Fitting a minibinder to an SseB domain

How can a small protein cover an oily surface while also satisfying the polar groups around it? This site offers leucines and phenylalanines on helices, a strand edge with backbone hydrogen bonds to make, and scattered charges. It belongs to an SseB protein N-terminal domain-containing protein from Flavobacteriaceae. All structures and outcomes here are computed predictions, and none comes from an assay.

The target sequence is: MEWFGNKNPQLLKAGGTLANILKNYMGIFDKIFGSNKKSIEKNSENPNNTKLIELLEQYGKNQSQENYKKAFDEIVEGNSMLILPSINDGGMDDNWRTLEKESTLKLTSVFDIDGLSVLGVFTSPENLVEWTKKETQYTAMKSKDVIEFCQAQGIDRIVIDSDMPTMFVLERNRENIKTEVIKEDTQVTVGTPINPMAGELLKKLQSNFKKVSVIKEVYHYVMVRNNESILILGFVLDTYTDNSRAASINSVQNSMDGENLELPLEIFLLSDENWYKTVQGIEDSLIYKR

The starting binder, 86 residues long, is: RRLEVTADGPRAAVMRVRDEDGRELARASLRYDPDRDRTILSLGGVPMFSTRPVGGVIEIHFDQDLTRDEVALLMRIQDRMADAMR

Each step swaps residues in the template, the best design so far, and is judged against it.

The first step pairs V to I at position 17 with L to Q at position 43. Both sit on binder strands, V17 touching the target's I28, F29 and I32, and L43 its Y25, M26 and F29. Is the pair tolerated without loss of affinity? No, predicted affinity falls sharply, and the template stays. The variant cannot be placed on the target with any confidence. Burying a polar glutamine among oily side chains is a plausible cause, but the larger isoleucine could share the blame.

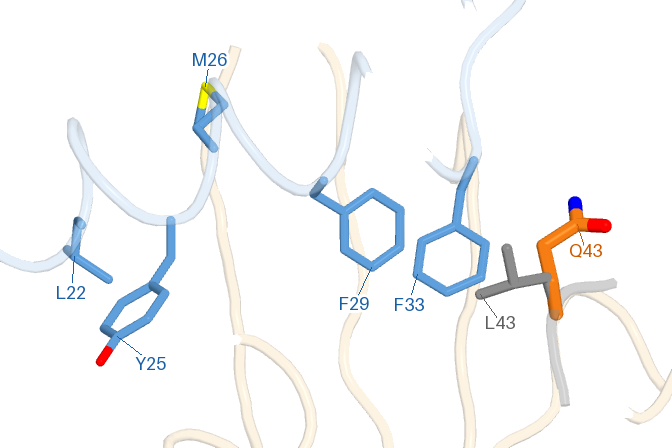
L to Q at position 43 near L22, Y25, M26, F29 and F33, with the old side chain gray, the new one orange and target residues blue. These views use one predicted model apiece and draw its polar contacts as dashes; the text counts only contacts that most of the models share.

On the binder's helix, D79 hydrogen-bonds to the backbone of the target's A152. Does D to K at position 79 raise, lower or preserve binding? It raises predicted binding, and K79 enters the template. The lysine lies against the target's Q151 and A152, while the binder's Q78 gains a hydrogen bond to Q153. A long, positive side chain may suit this helix, which carries the acidic E148, better than a short, negative one.

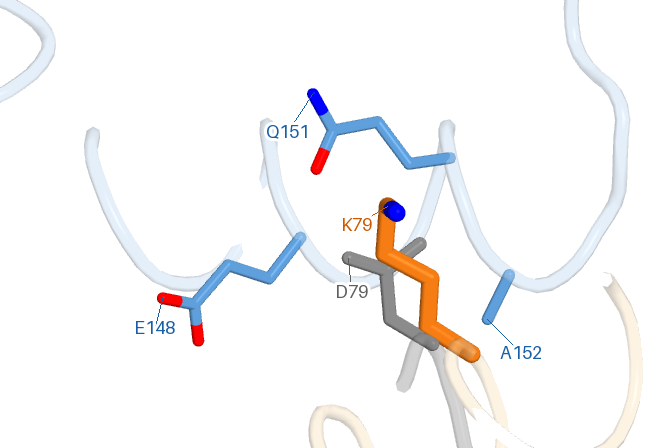
D to K at position 79, with the target's E148, Q151 and A152.

The binder's helical L73 rests against the target's M26, F29, D30 and F33. Does L to V at position 73 make a stronger or weaker binder? Weaker, by prediction, so leucine stays. Valine meets the target's N24 and I28 instead, and the binder's R76 loses its hydrogen bond to the F33 backbone. The change of neighbours suggests that the shorter side chain lets the fit shift.

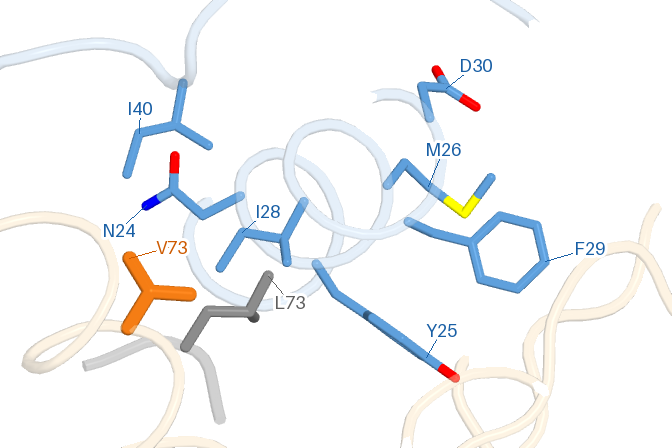
L to V at position 73, with target residues including N24, M26, I28, F29 and D30.

P53, on a binder strand, has no lasting contact with the target. How does P to R at position 53 change affinity? It probably raises it, the prediction says, and R53 is carried forward. The arginine hydrogen-bonds to the target's S117 and the backbone of Q153, although the binder's T51 loses its bond to Q153. The gain likely comes from reaching polar partners that proline cannot.

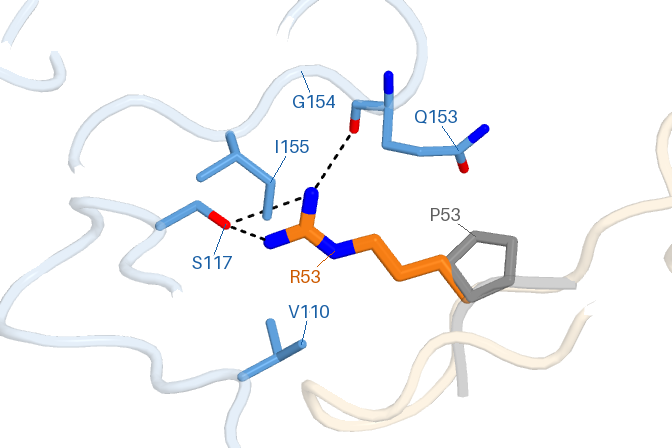
P to R at position 53, with the target's V110, S117, Q153, G154 and I155.

The binder's helical E70 leans on the target's M26. Does E to W at position 70 improve recognition? No, predicted recognition is about the same, and the template keeps E70. Tryptophan spreads over the target's L22, K23 and M26, so touching more surface need not bring a gain.

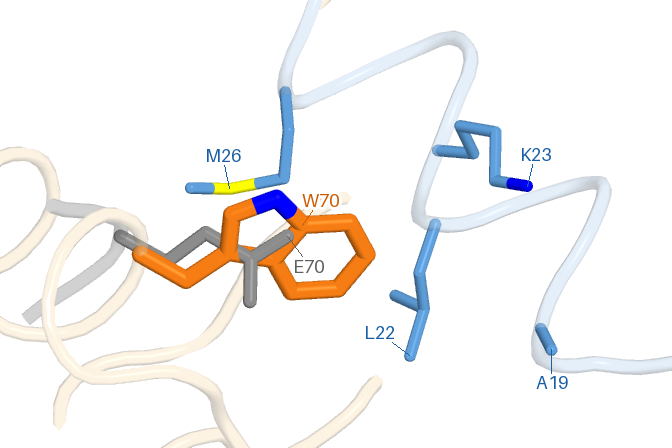
E to W at position 70, with the target's A19, L22, K23 and M26.

Next come G to N at position 56 and Q to W at position 78. The binder's loop residue G56 only grazes the target's V110, while its helical Q78 touches A152 and hydrogen-bonds to Q153. Are these swaps tolerated? Yes, predicted affinity even improves, and both join the template. N56 pairs backbone to backbone with V110 and lies against V110 and F111. W78 covers A152 and Q153 and hydrogen-bonds to the A152 backbone, and the binder's T51 regains its bond to Q153. Longer strand pairing and the broad ring may both help, but this step cannot separate them.

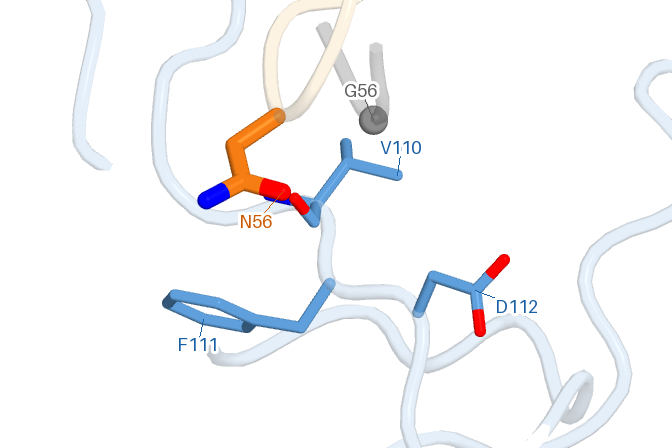
G to N at position 56, with the target's V110, F111 and D112.

In another binder loop, G44 just brushes the target's Y25. Does G to P at position 44 raise, lower or preserve binding? It preserves predicted binding and is not kept. Proline settles against Y25, but the binder's L3 loses the target's I32, and L43 replaces M48 against L22. The gains and losses may cancel.

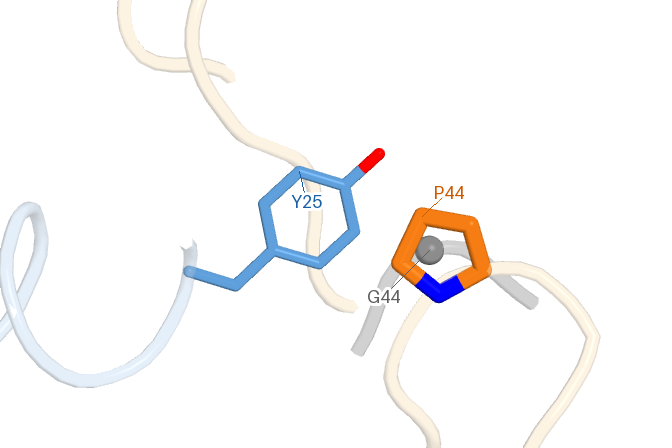
G to P at position 44, with the target's Y25.

The binder's V17 still touches the target's I28, F29 and I32. Is the variant with V to A at position 17 stronger or weaker? Neither, as it is predicted to be about on par, and valine remains. Alanine reaches only F29, but the binder's L3 and L25 pick up F29 and I28, perhaps compensating.

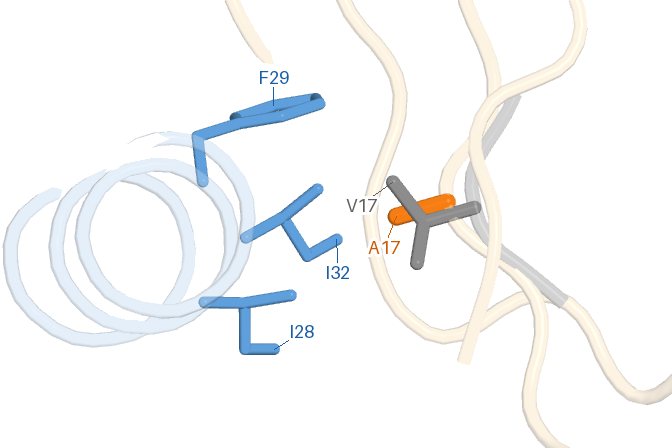
V to A at position 17, with the target's I28, F29 and I32.

On the binder strand that pairs with the target, H61 hydrogen-bonds to the target's E102 and T104. How does H to R at position 61 change affinity? Predicted affinity is probably unchanged, and histidine stays. Arginine lies along E102 and bonds to its backbone but gives up the bond to T104, apparently an even trade.

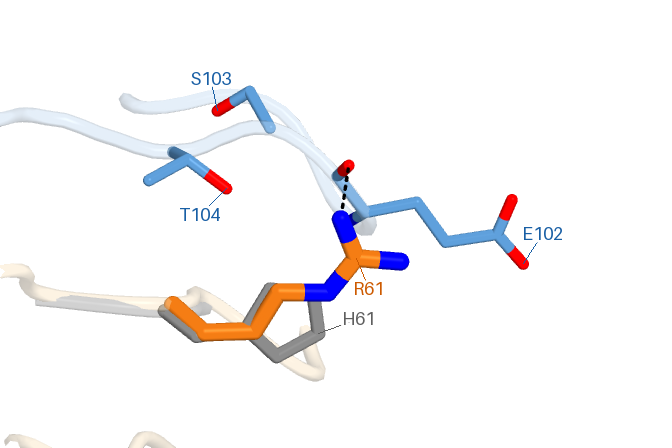
H to R at position 61, with the target's E102, S103 and T104.

The template's W78 covers the target's A152 and Q153 and bonds to the A152 backbone. Does W to L at position 78 improve recognition? No, predicted recognition worsens, so tryptophan is retained. Leucine touches only A152 and has no side-chain donor for a hydrogen bond. The binder's T51 also loses its bond to Q153, and N56 its pairing with V110, which suggests that the ring steadies nearby contacts.

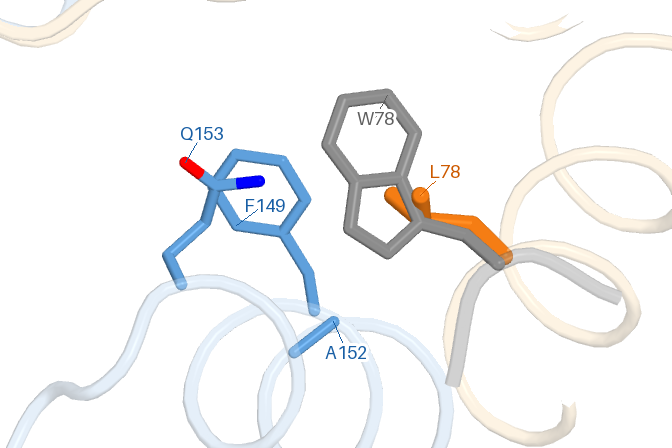
W to L at position 78, with the target's F149, A152 and Q153.

The binder's helical I77 sits against the target's F29 and F33. Is I to L at position 77 tolerated? Yes, with predicted affinity unchanged, and the template stands. Leucine meets the same rings, which seem to accept either isomer.

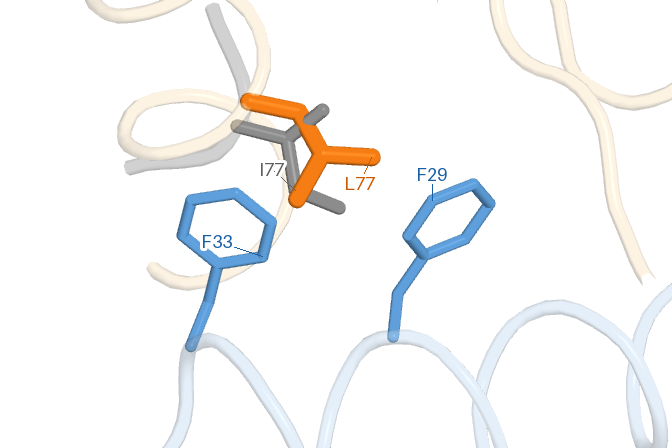
I to L at position 77, with the target's F29 and F33.

Now E to Q at position 70 accompanies I to L at position 77, altering the binder's contacts with the target's M26 and with F29 and F33, respectively. Does this raise, lower or preserve binding? It preserves predicted binding, and neither swap is adopted. Both new residues keep those partners, so the charge at position 70 appears dispensable.

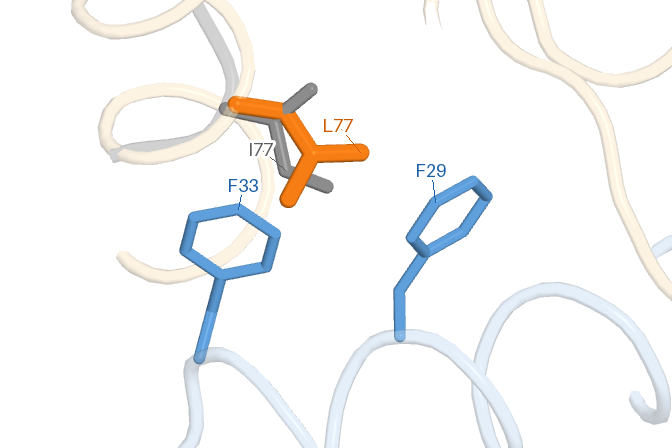
I to L at position 77, with the target's F29 and F33.

The binder's helical M75 touches the target's F149. Does M to W at position 75 give a stronger or weaker binder? Neither, since the prediction is about level, and methionine stays. W75 reaches the target's F149 and Q153, but the binder's I60 loses F149 and W78 loses Q153. The new ring seems merely to take over its neighbours' work.

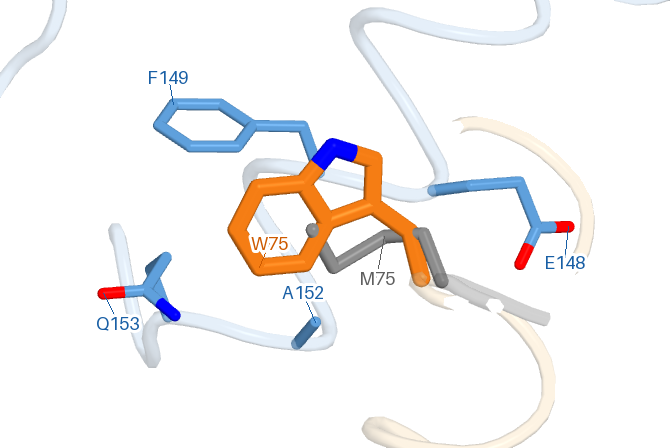
M to W at position 75, with the target's E148, F149, A152 and Q153.

V14, on a binder strand, makes no consistent contact with the target. How does V to E at position 14 change affinity? The prediction probably leaves it unchanged, and valine is kept. Glutamate finds no partner either, likely because the position lies away from the interface.

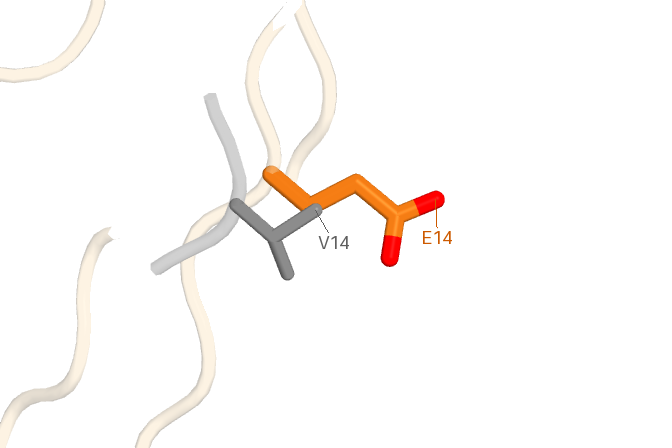
V to E at position 14, with no target residue close enough to draw.

Consider G to P at position 44 together with M to W at position 75, where the template grazes the target's Y25 and touches F149, respectively. Does the combination improve recognition? No, predicted recognition is essentially unaffected, and the template holds. P44 meets Y25 and W75 meets F149 and Q153, but other binder residues again lose contacts, plausibly offsetting these.

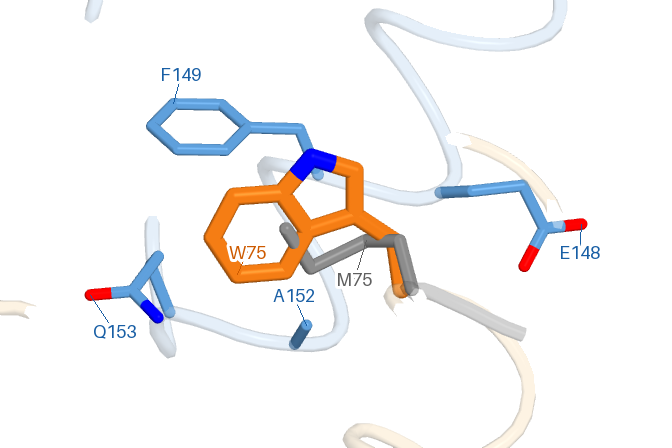
M to W at position 75, with the target's E148, F149, A152 and Q153.

Take H to R at position 61 with E to Q at position 70. The binder's H61 bonds to the target's E102 and T104, and its E70 touches M26. Is this pair tolerated? Yes, predicted affinity is about the same, and neither is carried forward. R61 now forms a salt bridge with E102, and Q70 stays on M26. The bridge may do no more than replace histidine's hydrogen bonds.

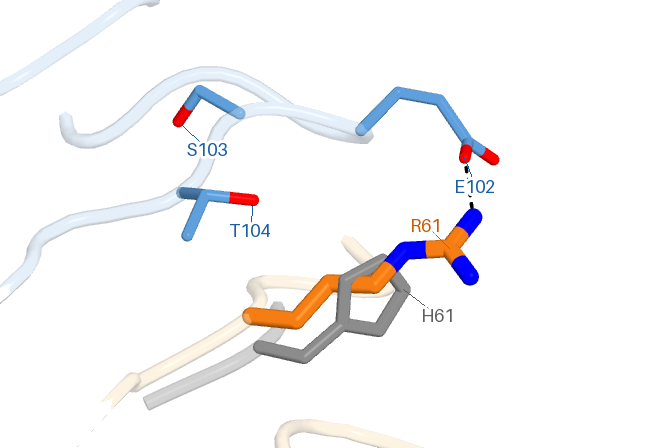
H to R at position 61, with the target's E102, S103 and T104.

The best design overall carries R53, N56, W78 and K79. It is predicted to bind far better than the start, with a confidently modelled interface.

Its sequence is: RRLEVTADGPRAAVMRVRDEDGRELARASLRYDPDRDRTILSLGGVPMFSTRRVGNVIEIHFDQDLTRDEVALLMRIWKRMADAMR

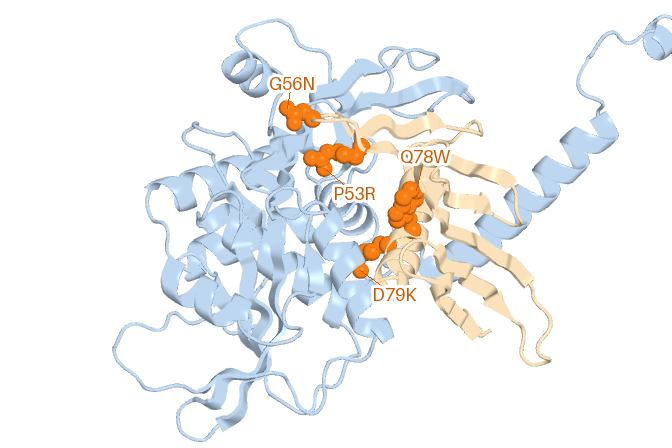
The final complex, with the target pale blue, the binder pale orange and side chains that differ from the start as orange spheres.

What does this target want? The predictions favor oily side chains against its Y25, M26, F29 and F33, with leucine at binder positions 43 and 73 and either isoleucine or leucine at 77. In the models, binder positions 56, 58, 60 and 62 pair backbones with the target's strand from E102 to V110, while R68 hydrogen-bonds to T139 and R76 forms salt bridges with D145 and E148, though of these only position 56 is varied. The predicted gains come with arginine at binder position 53 reaching the target's S117, lysine at 79 beside Q151, and asparagine at 56 together with tryptophan at 78 over A152 and Q153.

The predictions argue against valine at 73, leucine at 78, and glutamine at 43 combined with isoleucine at 17. The swaps tried at binder positions 14, 44, 61, 70 and 75 are tolerated but bring no predicted gain.